The target was an archaeal NTP pyrophosphohydrolase MazG-like domain-containing protein.

Target sequence: MRLSQLQERIRDFERRRSWDKFRDSLIYAHLIEEVTEIGRFILEREGYKRPGLGHSTNQDDIGSEFAQVLTLLVQLANRFDVDLEKALEVEIPKMEKRFPPELWRDALKGEGGG

Starting minibinder: GSLYDTYNDRMERRHVLNALRRIVGDMKAVRDNDRASEARRRNLFSTLYRAAFNTAEFFGHEDEFDEYMEAIQ

The predicted pose of the binder on its target:
């Protein structure tokens, strides 16, 4: 699925339920909450937390959290009339120039000693 | 007054407070971790604190944030 197709699909999903009329800050609050759920998986992976007994540690659960985060971000992009594909087409070449891979490979190669 | 206004206020608050409780719980887990170095724990704790405080301040829930922080003392 292309990002433009995802944006249109989510726009339609909201419009059919009249959810497009909910306040932008509500969507933002929900997005923040879902991102903190990804944070739990990160802390478990890094050893700061143990997984809860009988609670999710499998790939399906983390995939759901990422899907919910992406959906909420798309809802906001739609509300600001941002074309995500076009925005990325502009931003990625800028990032390539700002962070050239040979500069980073050379820096890390010196640190790795090898 | 619309039904959307009532739902907006209630659910926005619920989402924010859920996020704050989770971040503060994460701060406790980081602080109390017995494997990571003190420096790493302090750095991550401070980062989580700033994220939680900035969120609370943005939405006007500093009092609830302070309450949650006291609960993990």
């Amino acid at each position: 699925m292309r990002l433009s197709q995802l944006q249109e699909r989510i726009r339609d999903f909201e419009r059919r339920r009249s959810w497009d009329k909910f306040r932008d800050s509500l969507i933002y609050a929900h997005l923040i909450e879902e991102v903190t759920e990804i944070g739990r998986f990160i802390l478990e992976r890094e050893g700061y937390k143990r997984p809860g007994l009988g609670h999710s540690t499998n790939q399906d659960d983390i995939g759901s959290e990422f899907a919910q985060v992406l959906t909420l971000l798309v809802q906001l992009a739609n509300r600001f009339d941002v074309d995500l594909e076009k925005a990325l087409e502009v931003e990625i070449p800028k990032m390539e120039k700002r962070f050239p891979p040979e500069l980073w490979r050379d820096a890390l190669k010196g640190e790795g000693g090898g | 007054g619309s039904l959307y206004d009532t739902y907006n206020d209630r659910m926005e608050r619920r989402h924010v407070l859920n996020a704050l409780r989770r971040i503060v719980g994460d701060m406790k887990a980081v602080r109390d971790n017995d494997r990571a170095s003190e420096a790493r724990r302090r750095n991550l704790f401070s980062t989580l604190y700033r994220a939680a405080f900035n969120t609370a301040e943005f939405f006007g829930h500093e009092d609830e944030f302070d309450e949650y922080m006291e609960a993990i003392q």

Every structure and every effect on binding described here came from computation, not experiment.

Once His15Arg and Phe58Tyr were made in the starting binder, the predicted interaction was severely undermined. His15, in the first helix, had rested against target Ala29 and His30 and hydrogen-bonded to Glu33; Phe58, in the second, had touched target Tyr28. The variant could not be placed reliably, leaving the cause unclear, and the start remained the working design.

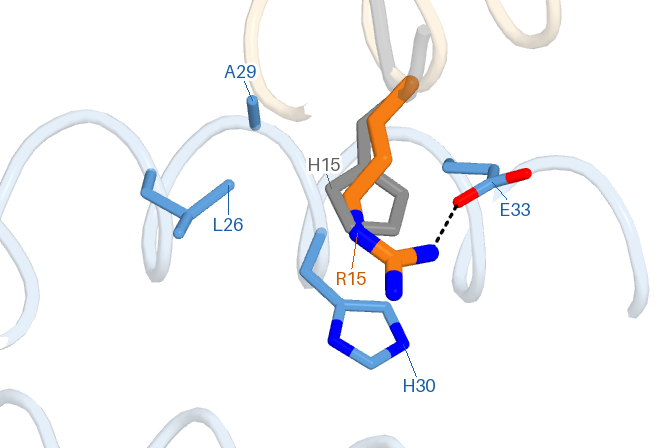
His15Arg near target Ala29, His30 and Glu33, with the old side chain gray, the new one orange and the target blue. These views use one predicted model apiece and draw its polar contacts as dashes; the text counts only contacts that most of the models share.

When Asn8Gln, Met11Leu, Arg22Asn and Asn33Ser were applied in round two, predicted binding went up. Gln8 kept the backbone hydrogen bonds with target Arg23 and also reached Phe22 and Leu26, while Leu11 settled against Leu26, which methionine had only grazed. Asn22 traded a salt bridge to target Glu37 for a hydrogen bond, retained Thr36 and added contact with Arg40. In the loop, Ser33 gave up a bond to target Gly47. Fuller burial of hydrophobic surface may have helped, though no mutation was tested alone. All four entered the working design.

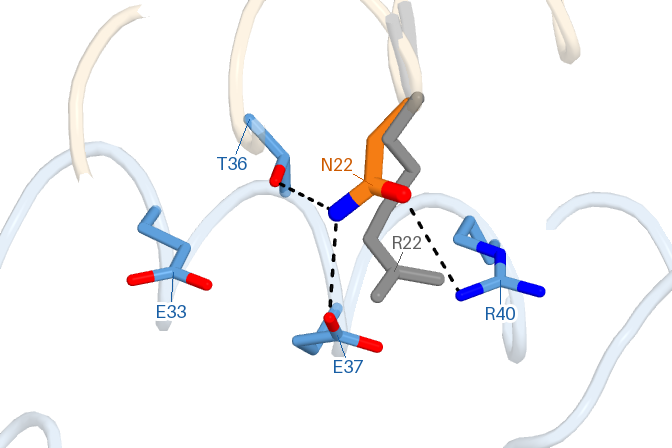
Arg22Asn near target Thr36, Glu37 and Arg40.

The binder bearing Ala19Ser and Phe59Trp was predicted to engage the target less tightly than the working design. Ala19 had nestled against target Ile32 and Glu33; serine instead bonded to the Glu33 backbone. Trp59 touched target Tyr28, Ala29 and Ile32 just as phenylalanine had, so its extra bulk brought no new partners. Both were dropped.

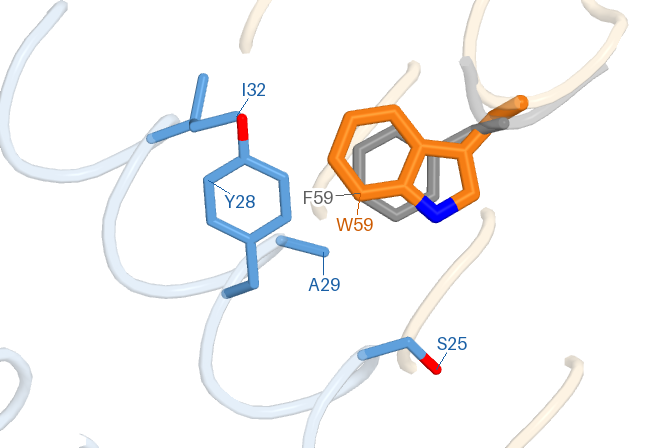
Phe59Trp near target Tyr28, Ala29 and Ile32.

Round four evaluated Asp9Ala, Arg35His, Ala36Ile and Arg41Glu, which badly hurt predicted binding. His35 and Ile36 gained contact with target Tyr48, while Glu41 found no lasting partner. Ala9 lost the salt bridge to target Arg23, and binder Gln8 lost one of its bonds to that residue, plausibly outweighing the gains in the loop.

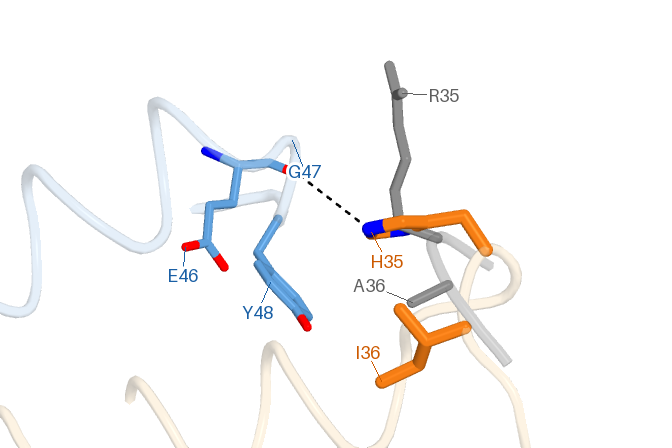
Arg35His and Ala36Ile near target Glu46, Gly47 and Tyr48.

With Ala19Lys and Arg41Thr in place, the modelled interaction was greatly weakened, and no dependable arrangement of the complex emerged. Arg41 had only brushed target Tyr48, so suspicion fell on the long, charged lysine, which replaced a methyl group lying against target Ile32 and Glu33.

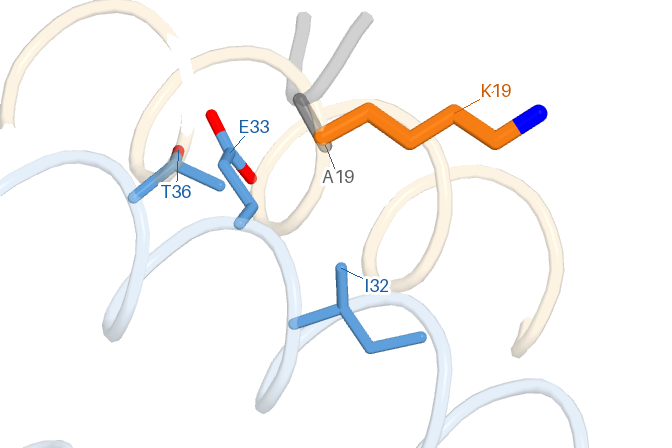
Ala19Lys laid onto the earlier design's pose, near target Ile32, Glu33 and Thr36.

When Gln8Leu and Leu44Ala were applied, predicted binding fell steeply. Ala44 still touched target Tyr48, but Leu8 kept only target Phe22, losing Leu26 and both hydrogen bonds with Arg23. Binder Tyr4 also came away from target Lys21 and Phe22. Position 8 seemed to need a polar tip as well as a packing surface.

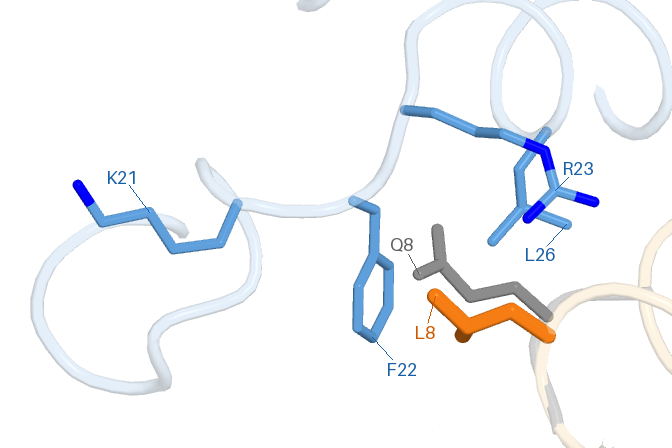
Gln8Leu near target Phe22, Arg23 and Leu26.

The round seven binder, bearing Leu44Glu and Phe59Trp, was expected to hold the target far less tightly. Glu44 hydrogen-bonded to target Tyr48, where leucine had packed, but put a negative charge near target Glu46. Trp59 again found no new partners. This outcome was worse than in the earlier tryptophan round, possibly through charge repulsion.

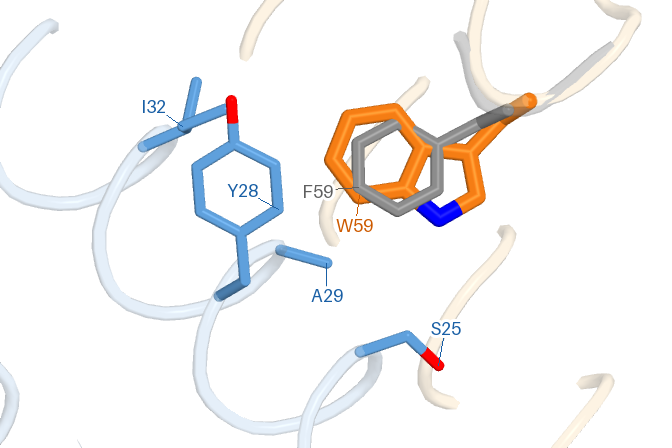
Phe59Trp near target Ser25, Tyr28, Ala29 and Ile32.

Tyr4Leu, Asp5Ser, Glu12Arg and Leu44Gln were evaluated next and did heavy damage to predicted binding. Arg12 still bonded to target Ser25, but the charge reversal removed a salt bridge to Arg23. Leu4 lost tyrosine's bonds to the target backbone at Lys21 and Phe22, and Ser5 lost a faint contact with Arg23. Gln44 stayed against target Tyr48, suggesting that the trouble lay in the first helix.

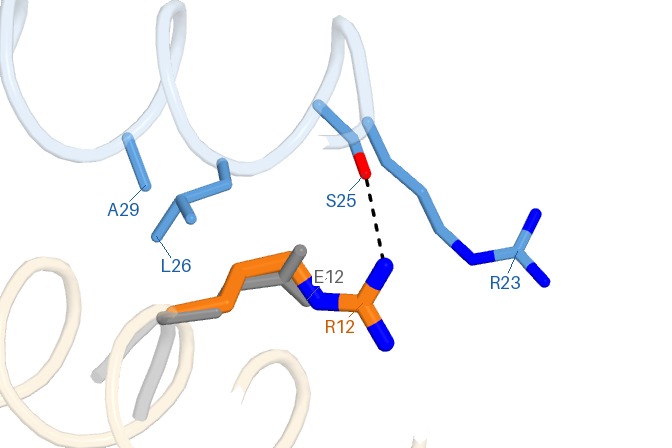
Glu12Arg near target Arg23, Ser25 and Leu26.

Once Ala19Leu and Arg35Leu were made, the computed interaction deteriorated sharply. Leu35 stayed against target Gly47 without arginine's hydrogen bond. Leu19 touched the same target residues as alanine, but binder Thr55 and Phe59 both lost target Ile32, as though the larger side chain had wedged the second helix away.

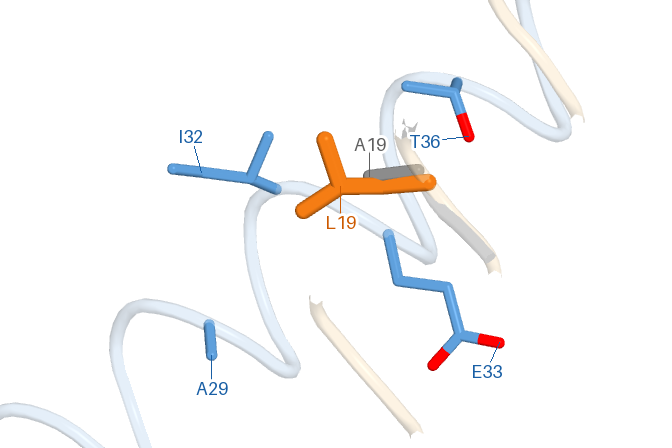
Ala19Leu near target Ile32 and Glu33.

Applying Leu44Val and Phe59Ile in round ten sent predicted binding far down. Val44 scarcely reached target Tyr48, and Ile59 lost the aromatic ring's hold on target Tyr28, Ala29 and Ile32. These smaller, beta-branched residues probably left gaps, and they also suit helices less well.

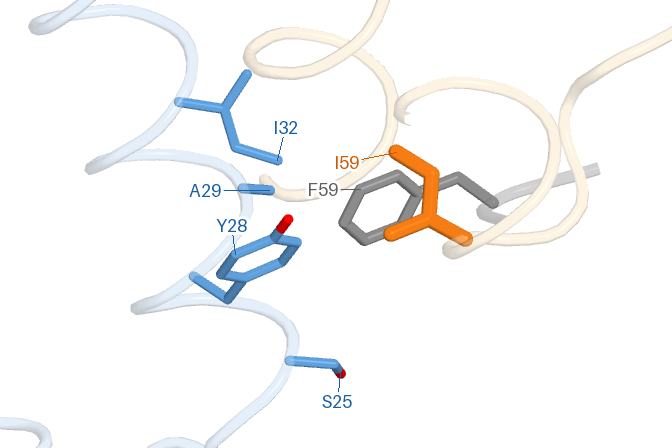
Phe59Ile near target Tyr28, Ala29 and Ile32.

The binder bearing Ala29Val and Arg35Val was predicted to engage the target more tightly than the working design. Binder Ala29 had touched target Lys49; valine instead lay against Tyr48 and Arg50, and binder Asp26 gained a salt bridge to Arg50. Val35 lost the hydrogen bond to target Gly47 and made only glancing contact, while binder Tyr4 and Leu44 also shed contacts. A better fit to the target's loop around Val29 may have outweighed these losses. Both mutations were carried forward.

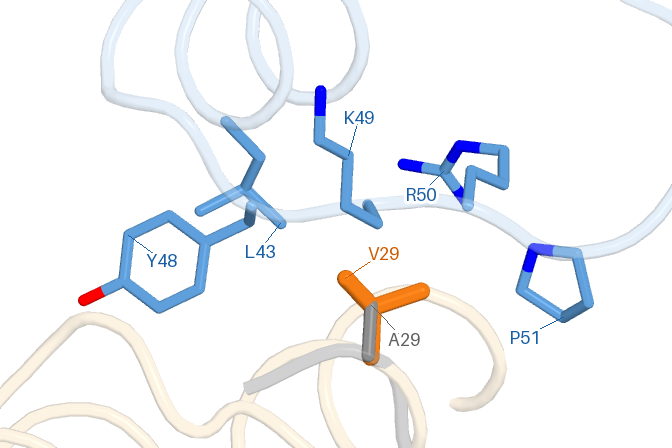
Ala29Val near target Tyr48, Lys49 and Arg50.

Round twelve tested Glu12Tyr and Val30Ile, which cost a great deal of predicted binding. Ile30 matched valine's contacts with target Leu43 and Tyr48. Tyr12 hydrogen-bonded to target Arg23, Ser25 and Leu26, yet the salt bridges to Arg23 from binder positions 9 and 12 both vanished. Neutral hydrogen bonds appeared a poor substitute for paired charges.

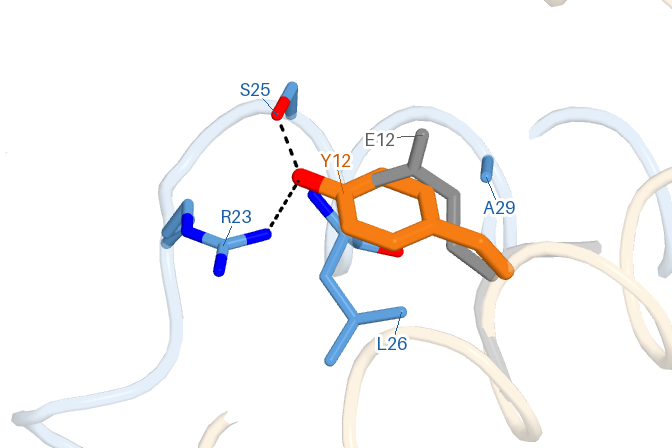
Glu12Tyr near target Arg23, Ser25 and Leu26.

After Asp9Arg, Leu11Asp, Asn22Arg and Ala36Leu, the modelled interaction was much weaker. Arg22 restored the salt bridge to target Glu37, and Leu36 leaned on target Tyr48. However, Asp11 largely withdrew from the hydrophobic target Leu26, and target Arg23 lost its salt bridges with both position 9 and Glu12, which likely mattered more.

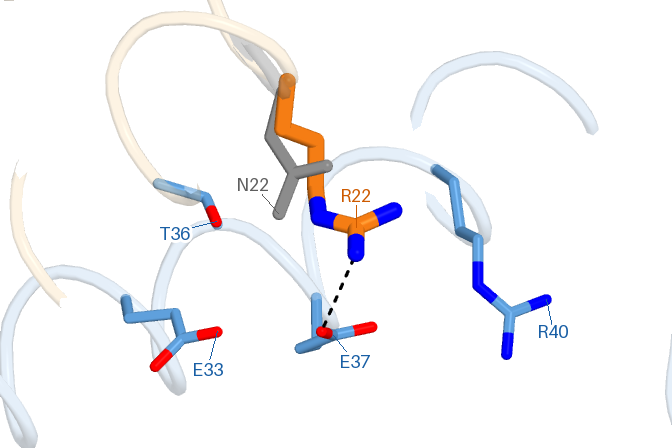
Asn22Arg near target Thr36, Glu37 and Arg40.

When Asn22Ser and Gly25Tyr were applied, predicted binding went down. The shorter Ser22 bonded to target Thr36 and Arg40 but no longer to Glu37. Tyr25 lay against target Lys49, where glycine had only skimmed Arg50, and binder Asp26 and Val29 both lost Arg50. Either site could have been responsible.

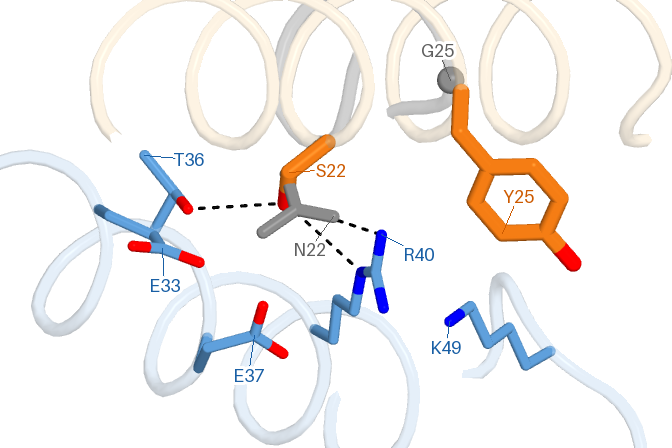
Asn22Ser and Gly25Tyr near target Thr36, Glu37, Arg40 and Lys49.

The binder bearing His15Ile and Thr55Trp was computed to bind far less tightly. Ile15 kept touching target Ala29 and His30 but could not hydrogen-bond to Glu33. Trp55 extended threonine's contact with target Ile32 to Tyr28 and Ala29, while binder Ala19 lost Ile32. Crowding, or the loss of a polar partner for Glu33, may have cancelled the added packing.

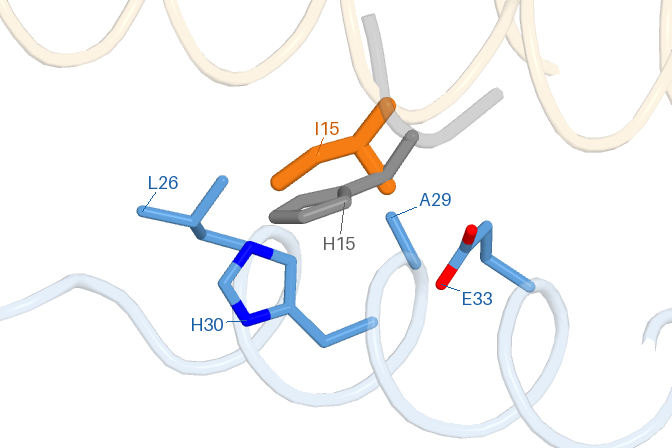
His15Ile near target Ala29, His30 and Glu33.

Round sixteen evaluated Leu11Phe and Asn22Ala, which hurt predicted binding. Phe11, although larger than leucine, hardly met target Leu26, and Ala22 could not bond to target Thr36 or Glu37. Binder Asp26 and Val29 again lost target Arg50, so that loss in round fourteen need not have come from Tyr25.

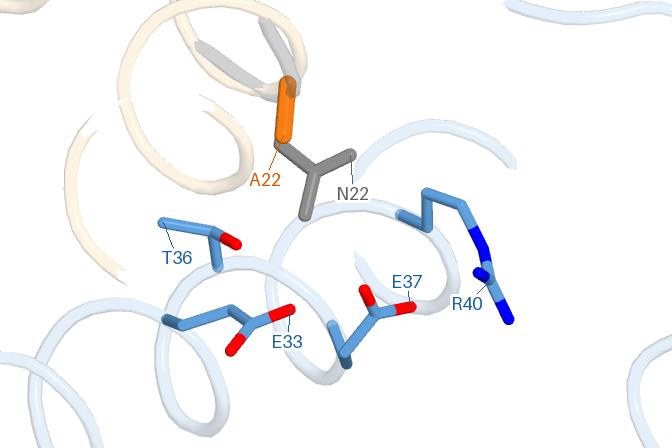
Asn22Ala near target Thr36, Glu37 and Arg40.

Once Tyr7Asn, Asp9Glu, Glu12Gln and Ala19Lys were made, the predicted interaction suffered severely, with no trustworthy placement of the binder. Tyr7 had only grazed target Phe22, whereas Asp9 and Glu12 had both paired with target Arg23. Neutralizing position 12 may have contributed, but Lys19 was shared with round five, which had ended the same way.

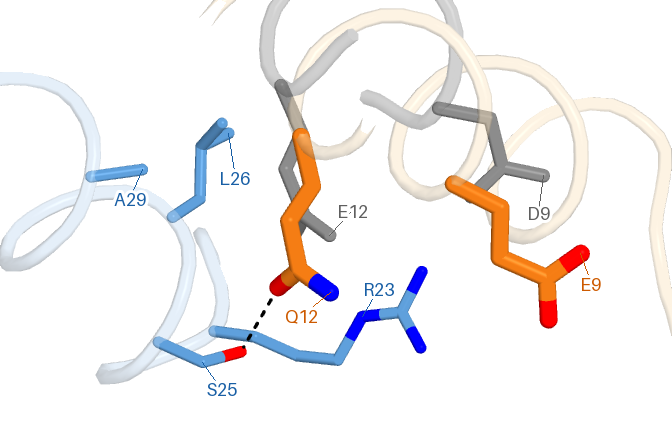
Glu12Gln and Asp9Glu near target Arg23, Ser25 and Leu26.

When Tyr4Arg and Glu12Asp were applied, predicted binding dropped sharply. Arg4 abandoned target Phe22 and only brushed Lys21. Asp12 kept the salt bridge to target Arg23 but, one carbon shorter, lost Ser25. Preserving the charge was not enough in this pairing.

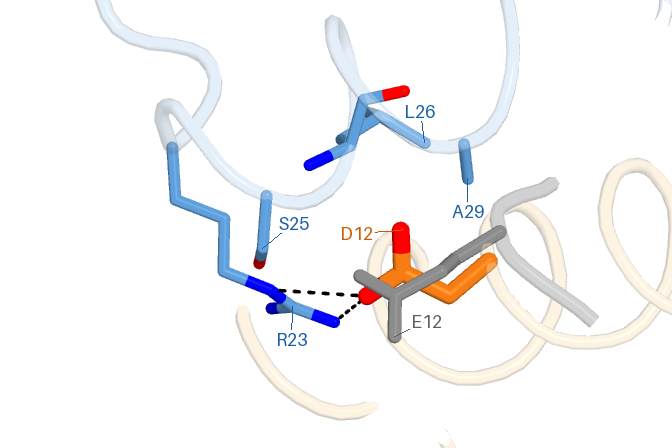
Glu12Asp near target Arg23, Ser25 and Leu26.

The best design was therefore that of round eleven, combining Asn8Gln, Met11Leu, Arg22Asn, Ala29Val, Asn33Ser and Arg35Val. It was predicted to bind far better than the start, with a confidently modelled interface.

Final minibinder: GSLYDTYQDRLERRHVLNALRNIVGDMKVVRDSDVASEARRRNLFSTLYRAAFNTAEFFGHEDEFDEYMEAIQ

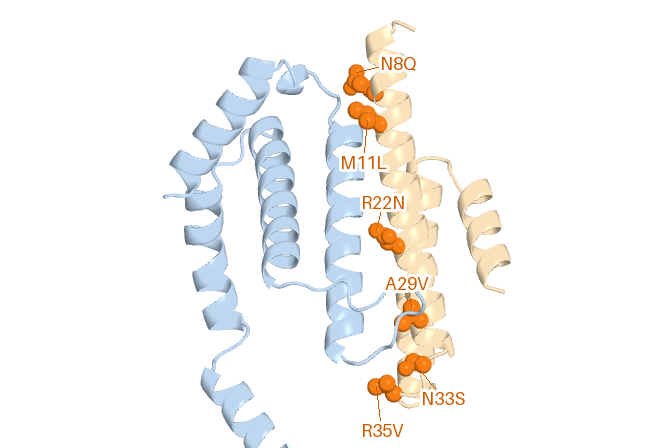
The final complex, with the target pale blue, the binder pale orange and the side chains that differ from the start as orange spheres.

Because mutations always came in groups, the preferences at individual positions were inferences. At the start of the binder's first helix, the predictions favored acidic Asp9 and Glu12 facing target Arg23, with glutamate long enough to reach Ser25 and Gln8 bonding to the neighboring backbone. Binder Tyr4 and Leu11 covered the hydrophobic target residues Phe22 and Leu26. Midway along, they favored polar partners for polar target residues: His15 and the unvaried Asn18 for Glu33, and Asn22 for Thr36 and Glu37. Position 19 fared best as a small alanine against target Ile32.

At the far end of that helix, the predictions favored compact, hydrophobic Val29 and Val30 against target Tyr48, with Asp26 pairing with Arg50. In the second helix, they favored Thr55, Phe58 and Phe59 over the patch formed by target Tyr28, Ala29 and Ile32. They argued against removing or reversing the charges facing target Arg23, enlarging binder position 19 or 55, replacing binder Phe59 with either tryptophan or isoleucine, and placing an acid near target Glu46.